# Side-chain edits at a nanobody–sulfurtransferase interface

The target is a sulfurtransferase from Pseudomonadota.

Target sequence: MVPGRGRGVETVSDESSQLYVAGEPISLDAEGFLVDREHWFPEVAEALADRDGVQLGEDHWWLIEFVRDHHARYGNPPLMRVVVAEYRKRRPDSRGSRDLYRLFPDGPVREACRYGGLPKPDWCI

Starting nanobody, numbered sequentially along the chain: EVQLVESGGGLVQTGGSLRLSCTASGSTFEFFYMGWYRQVPGTQYELVAGIYDDKFKKYEDSVKGRFTISRDNAKNTLYLQMNSLKPEDTGMYYCAGLPTASFKRSWGQGTQVTVSS

The predicted pose of the binder on its target:
């Protein structure tokens, strides 16, 4: 199977995958993180989520904004239990991390960072 | 719900200038992101310029040096200053934003920009 590079969203096995989002070429690493974070804009998050079969709703965007703001302030992603605590303020009837994993099955903080154009969280080692 | 209203489009000759405005109404002017997009006839929407965190501005390569995005939070208004306009800049220009209150993307109805030779 040798897919070529093309316009639009394409999942290929090469070292520098590209998306075309609203006319902009966006380079991704092998794990789907932005190579150059300065190229991020909201449609990039939507394009990444579309590749995963995820449609970004209000709660997805809330966490994406939360991790981007946290990174801007502190230089790192938030701890999961901080995220859960803040989510419960927004959604008092939530089941906490259970609802966050429903939104982001591969890990709420990791995936919010990936969709948000931030570095992969390194404490997940 | 936040509503966005564009103004400032029109007919202008090549080399001319226009200033687009996008005024937010119905809530406080708190956006995670705002941007200008355009649809040139026969194409998909394309990003023209975006602004977030009040610090970061992004421009499409074809408009760099000619277009300037800015915000005036006191007036709840996003601007796009368009200088040295070319016929290929012709299209419907839309303001879009992600308000922090709902994260439901809001679009304006658009303002037509037509650049004649």
């Amino acid at each position: 199977m040798v897919p070529g590079r093309g316009r639009g969203v394409e999942t290929v096995s090469d070292e520098s995958s590209q998306l075309y989002v609203a006319g902009e070429p966006i380079s991704l690493d092998a794990e789907g993180f932005l190579v150059d974070r300065e190229h991020w804009f909201p449609e990039v998050a939507e394009a990444l989520a579309d590749r995963d079969g995820v449609q970004l709703g209000e709660d997805h965007w809330w966490l994406i904004e939360f991790v981007r703001d946290h990174h801007a302030r502190y230089g790192n992603p938030p701890l999961m239990r901080v995220v859960v605590a803040e989510y419960r303020k927004r959604r008092p009837d939530s089941r906490g991390s259970r609802d966050l994993y429903r939104l982001f099955p591969d890990g709420p903080v990791r995936e919010a960072c990936r969709y948000g154009g931030l570095p992969k969280p390194d404490w997940c080692i | 719900e936040v509503q966005l209203v564009e103004s400032g489009g029109g007919l202008v000759q090549t080399g001319g200038s226009l200033r687009l405005s996008c005024t937010a109404s119905g809530s406080t002017f708190e956006f995670f992101y705002m941007g200008w997009y355009r649809q040139v006839p026969g194409t998909q929407y394309e990003l023209v310029a975006g602004i977030y965190d009040d610090k970061f501005k992004k421009y499409e390569d074809s408009v760099k040096g000619r277009f300037t995005i800015s915000r005036d939070n006191a007036k709840n208004t996003l601007y796009l200053q368009m200088n040295s306009l070319k016929p290929e800049d012709t299209g419907m220009y839309y303001c879009a934003g992600l308000p922090t209150a709902s994260f439901k993307r809001s679009w304006g109805q658009g303002t037509q920009v037509t650049v004649s030779s």

All structures and binding effects described here are computed rather than measured.

## CDR1 and CDR3

The first design combines Phe32Ile and Tyr33Trp in CDR1, and the modelled interface deteriorates sharply. In the starting binder, Phe32 rests against target Trp40, Glu65 and Arg68, and Tyr33 against target Pro42. The variant has no reliable placement, so neither the loss of one ring nor the enlargement of the other can be singled out.

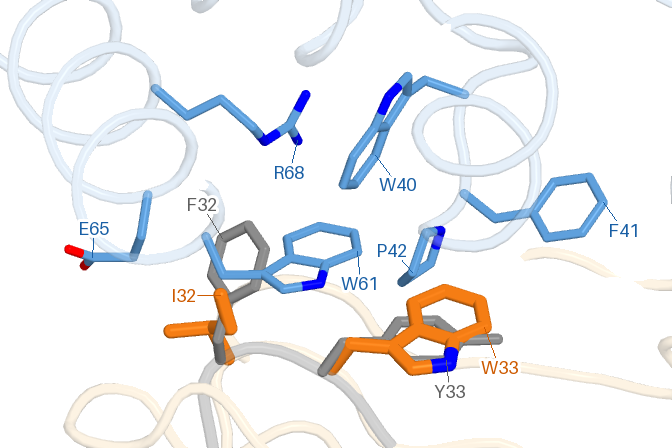
Phe32Ile and Tyr33Trp overlaid on the earlier pose near target Trp40, Pro42, Glu65 and Arg68, with old side chains gray, new ones orange and target residues blue. Here and below, any dashes link polar atoms that lie close in one sampled model; the text counts only contacts that most of the models share.

Pairing Tyr33Thr with Leu98Ala in CDR3 leaves the design far behind in the prediction. Both original side chains touch target Pro42, and binder Leu98 also reaches target Trp61. Shortening them plausibly uncovers this nonpolar patch, although no dependable pose emerges to show it.

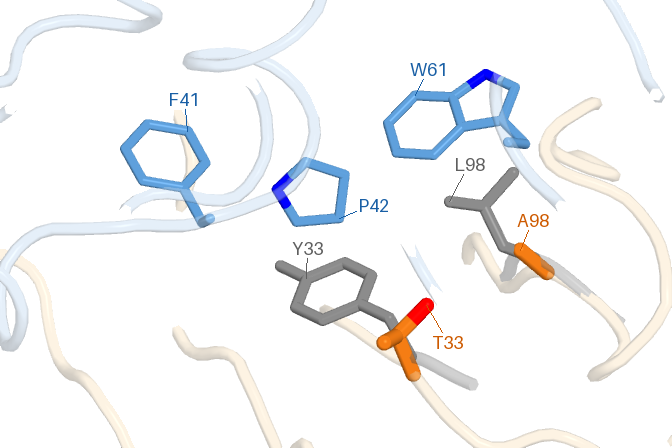
Tyr33Thr and Leu98Ala overlaid on the earlier pose beside target Phe41, Pro42 and Trp61.

With Ala101Pro in CDR3, the modelled interface improves greatly. The alanine has no persistent contact, whereas binder Pro101 and Ser102 now form backbone hydrogen bonds to target Arg90. Binder Tyr33 and Leu47 also settle against target Glu43. Proline restricts the backbone and may hold the loop in a suitable shape. This design becomes the parent sequence.

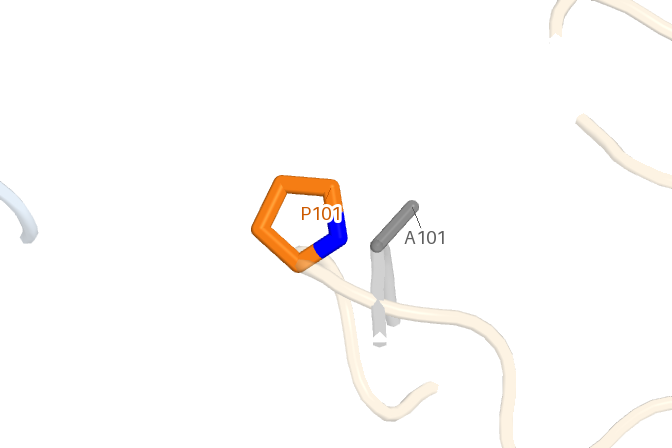
Ala101Pro, with no target residue close enough to be drawn.

Tyr33Pro comes out far behind the parent sequence in the prediction. The tyrosine lies against target Pro42 and Glu43 and hydrogen-bonds to the latter, while the variant finds no convincing pose. Proline lacks both the aromatic ring and the hydroxyl, and it may also distort CDR1.

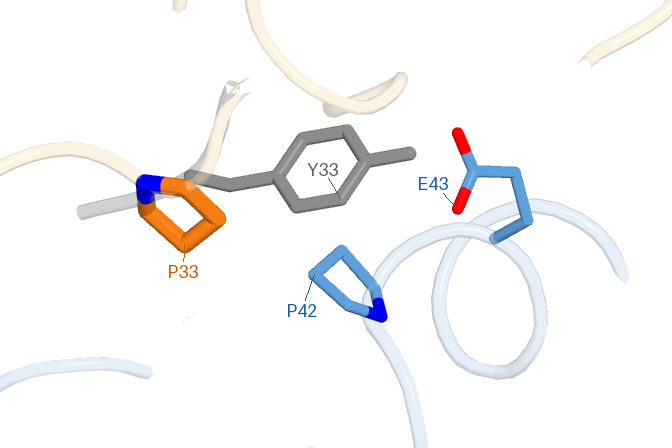
Tyr33Pro overlaid on the earlier pose next to target Pro42 and Glu43.

## The surface around target Trp40 and Trp61

The next design carries Tyr52Met and Lys57Thr in CDR2, and the modelled interface improves. Binder Tyr52 touches target Trp40 and Pro42, while the flexible methionine keeps only Trp40. Binder position 57 has no lasting contact with either side chain. The contacts do not explain the gain or assign it to one edit. Both enter the parent sequence.

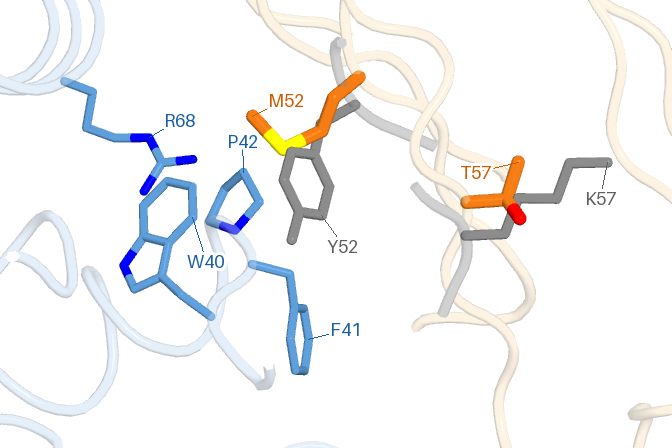
Tyr52Met and Lys57Thr with target Trp40, Phe41, Pro42 and Arg68.

Phe32Trp together with Tyr33Ser makes the modelled interface deteriorate severely. In the parent sequence, binder Phe32 meets target Trp40, Trp61 and Glu65, and binder Tyr33 still engages target Pro42 and Glu43. Tryptophan may crowd the first site and serine may underfill the second, but the variant cannot be placed with confidence.

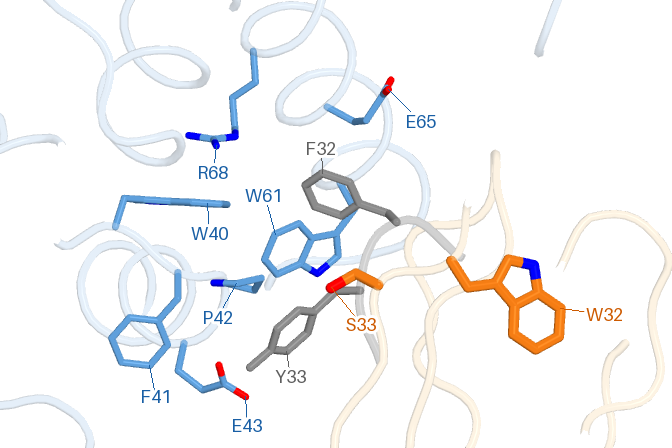
Phe32Trp and Tyr33Ser overlaid on the earlier pose among target Trp40, Pro42, Glu43, Trp61 and Glu65.

A design with Phe32Leu and Leu98Met falls far behind in the prediction. Binder Leu32 retains target Glu65 but loses both tryptophans, while Met98 touches target Trp61 as the leucine does. Binder Tyr33 lets go of target Glu43, and binder Met52 and Phe56 pick up target Phe41. The lost aromatic packing is a plausible cost.

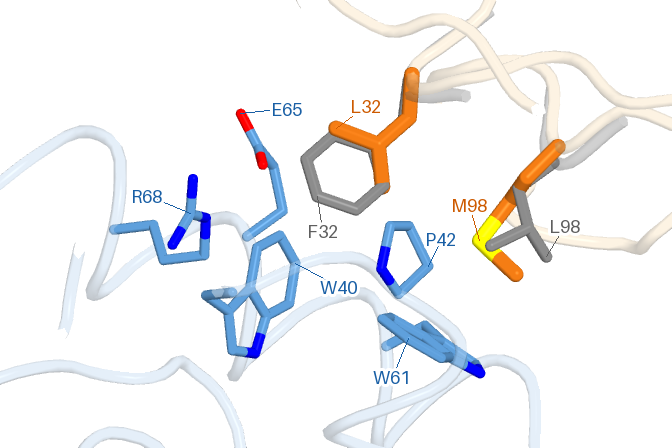
Phe32Leu and Leu98Met near target Trp40, Pro42, Trp61 and Glu65.

Leu98Met alone comes out ahead in the prediction. The leucine at this stage touches only target Trp61, whereas the longer, unbranched methionine also reaches target Pro42. The pose shifts, and binder Tyr33 and Leu47 lose target Glu43. In exchange, Leu47 forms a backbone-to-backbone hydrogen bond with target Ala22 and joins binder Lys58 against target Glu24. The parent sequence takes up this edit, and the comparison points to Phe32Leu as the liability in the preceding pair.

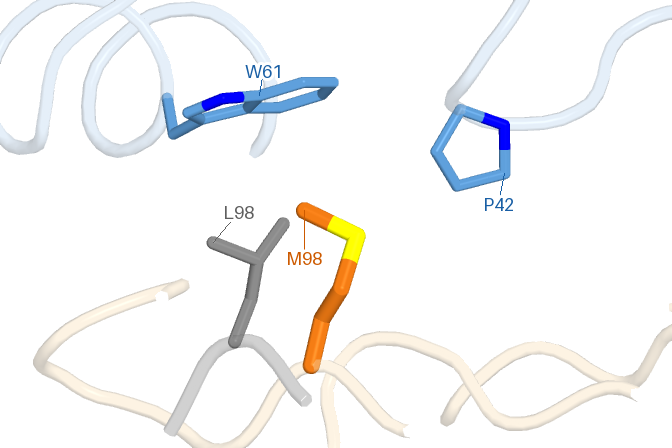
Leu98Met beside target Pro42 and Trp61.

## CDR2, CDR3 and the target's acidic residues

When Phe56Val in CDR2 accompanies Pro101Asn, the modelled interface deteriorates markedly. Binder Phe56 lies against target Glu38, a contact the shorter valine does not sustain. Proline and asparagine at binder position 101 both only graze target Glu58. Lost packing, a looser CDR3 or both could be responsible.

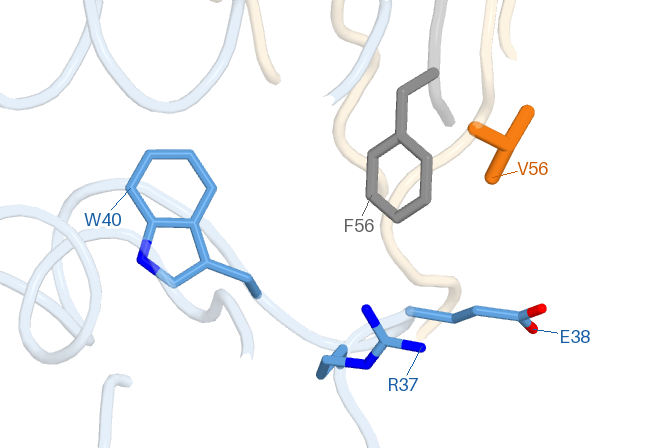
Phe56Val near target Arg37, Glu38 and Trp40.

Met98Tyr and Phe103Met, both in CDR3, put the design far behind in the prediction. Binder Tyr98 keeps target Pro42 and gains packing and a hydrogen bond at Glu46, but leaves Trp61. Binder Phe103 covers target Trp61, Trp62 and Glu65, of which methionine misses Trp62. Binder Phe32 also loses Trp61. New contacts elsewhere, including binder Tyr37 with target Ala22, apparently cannot offset the thinner cover on the tryptophans.

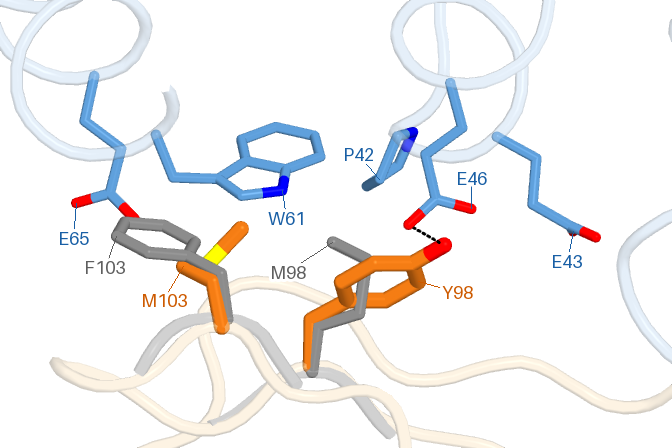
Met98Tyr and Phe103Met with target Pro42, Glu46, Trp61 and Glu65, the old binder overlaid on the new pose.

For Tyr33His with Tyr59Trp in CDR2, the modelled interface deteriorates by a wide margin. Histidine preserves the contact with target Pro42, but tryptophan loses the tyrosine's marginal touch on target Glu24. The binder shifts: Leu47 parts from target Ala22 and Glu24, and Lys58 from target His39. Backbone hydrogen bonds from binder Pro101 and Ser102 to target Arg90, absent in the current parent sequence, reappear without rescuing the design.

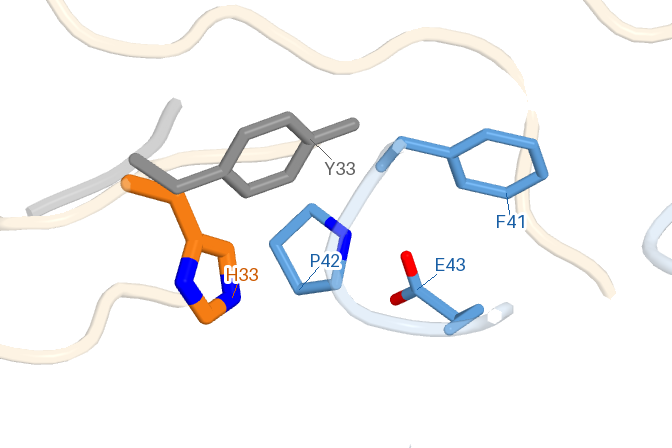
Tyr33His beside target Phe41, Pro42 and Glu43.

Combining Pro101His and Arg105Asn in CDR3 sends the design far behind in the prediction. Binder Pro101 only brushes target Glu58, but Arg105 forms salt bridges with target Glu43 and Glu46, which a short, neutral asparagine cannot do. With no reliable pose, the lost charge cannot be separated from the lost proline.

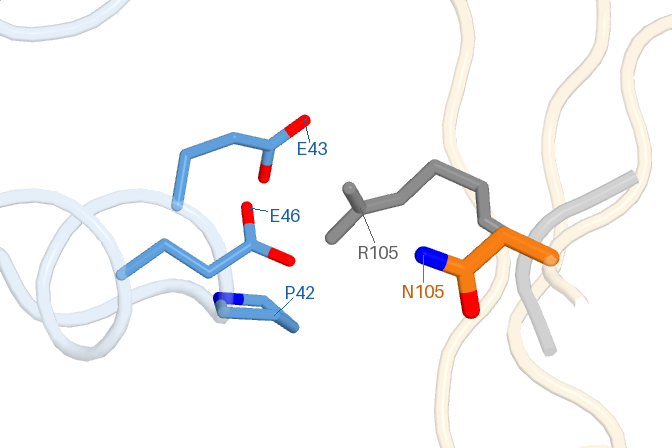
Arg105Asn overlaid on the earlier pose near target Pro42, Glu43 and Glu46.

## The CDR1 edge and the CDR3 tip

Thr28Ile in CDR1 leaves the modelled interface essentially unchanged. Neither side chain makes steady contact with the target, so the added nonpolar surface seems to have no partner. The parent sequence keeps its threonine.

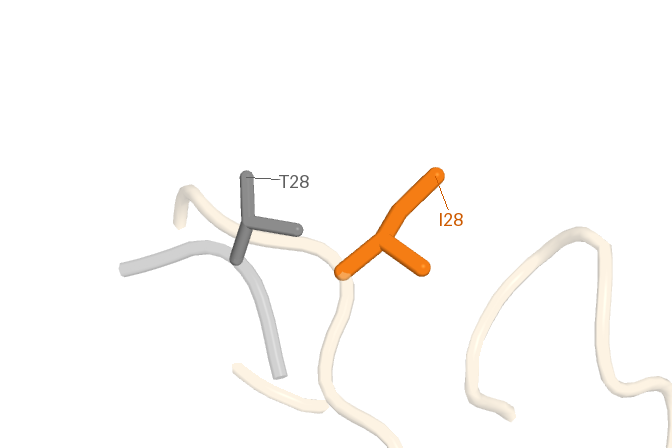
Thr28Ile, with no target residue near enough to be shown.

Under Ser102Glu and Phe103Ile, the modelled interface deteriorates steeply. Binder Ser102 sits just within reach of target Glu58, and Phe103 covers target Trp61, Trp62 and Glu65. The variant yields no trustworthy pose. Charge repulsion and loss of the flat ring are both possible causes.

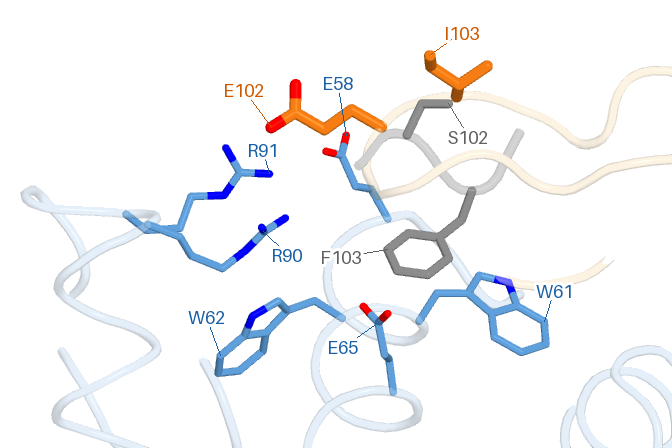
Ser102Glu and Phe103Ile overlaid on the earlier pose near target Glu58, Trp61, Trp62, Glu65 and Arg90.

Ser102Asp on its own comes out far behind in the prediction. Like serine, aspartate skims target Glu58, and it also brushes target Arg90, to which binder Pro101 regains its backbone hydrogen bond. However, binder Leu47 loses target Ala22 and Glu24, binder Lys58 no longer packs against Glu24, and binder Asp61 approaches that like charge. An added carboxylate near target Glu58 may unsettle the wider interface.

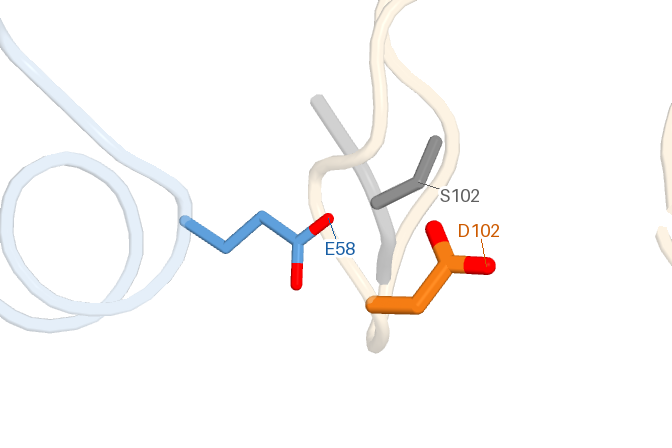
Ser102Asp next to target Glu58.

With Phe103Asn, the modelled interface deteriorates heavily. The small, polar asparagine loses target Trp61 and makes only glancing contact with Trp62 and Glu65. Binder Phe32 also loses Trp61. A like-charge approach between binder Glu60 and target Glu24 disappears, but this appears minor beside the lost aromatic packing.

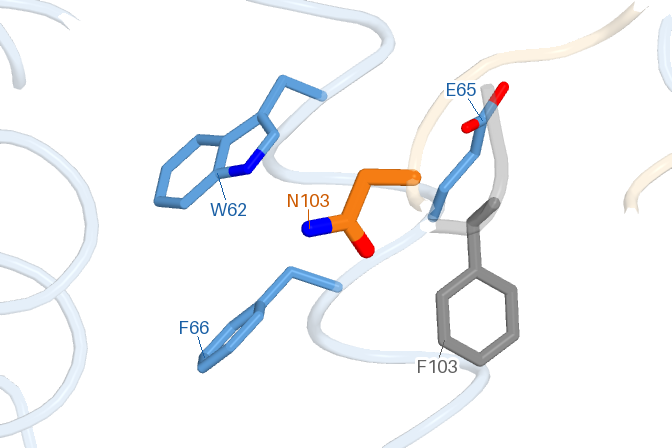
Phe103Asn near target Trp62, Glu65 and Phe66, with the old binder overlaid on the new pose.

## What the predictions favor at this target

The best design carries Tyr52Met, Lys57Thr, Leu98Met and Ala101Pro. It comes out far ahead of the starting binder in the prediction, with a confidently modelled interface.

Final sequence: EVQLVESGGGLVQTGGSLRLSCTASGSTFEFFYMGWYRQVPGTQYELVAGIMDDKFTKYEDSVKGRFTISRDNAKNTLYLQMNSLKPEDTGMYYCAGMPTPSFKRSWGQGTQVTVSS

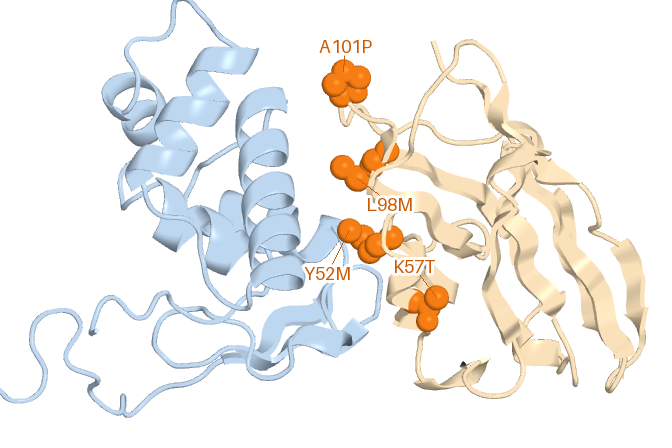
The final complex, with the target pale blue, the binder pale orange and side chains that differ from the start as orange spheres.

The predictions favor aromatic and nonpolar cover for the target's tryptophans and Pro42. Binder Phe32 meets target Trp40 and Trp61, binder Phe103 meets Trp61 and Trp62, and both reach target Glu65. Tyrosine suits binder position 33 over target Pro42, and methionine at 98 spans Pro42 and Trp61. Proline is favored at binder position 101, probably for loop shape, since its bond to target Arg90 does not persist. Binder Met52 and Thr57 are supported only as a pair.

The surrounding acidic residues meet positive or hydrogen-bonding side chains: binder Arg105 pairs with target Glu43 and Glu46, Tyr37 with target Glu43, and Lys58 with target Glu24. Binder Leu47 adds a backbone bond to target Ala22, and binder Phe56 packs against target Glu38. None of these is tested by a single edit.

The clearest changes to avoid are an acidic residue at binder position 102, proline at 33, and the loss of phenylalanine at 32 or 103. The predictions do not reward new hydrogen bonds that come at the expense of tryptophan packing or the contacts around target Ala22 and Glu24.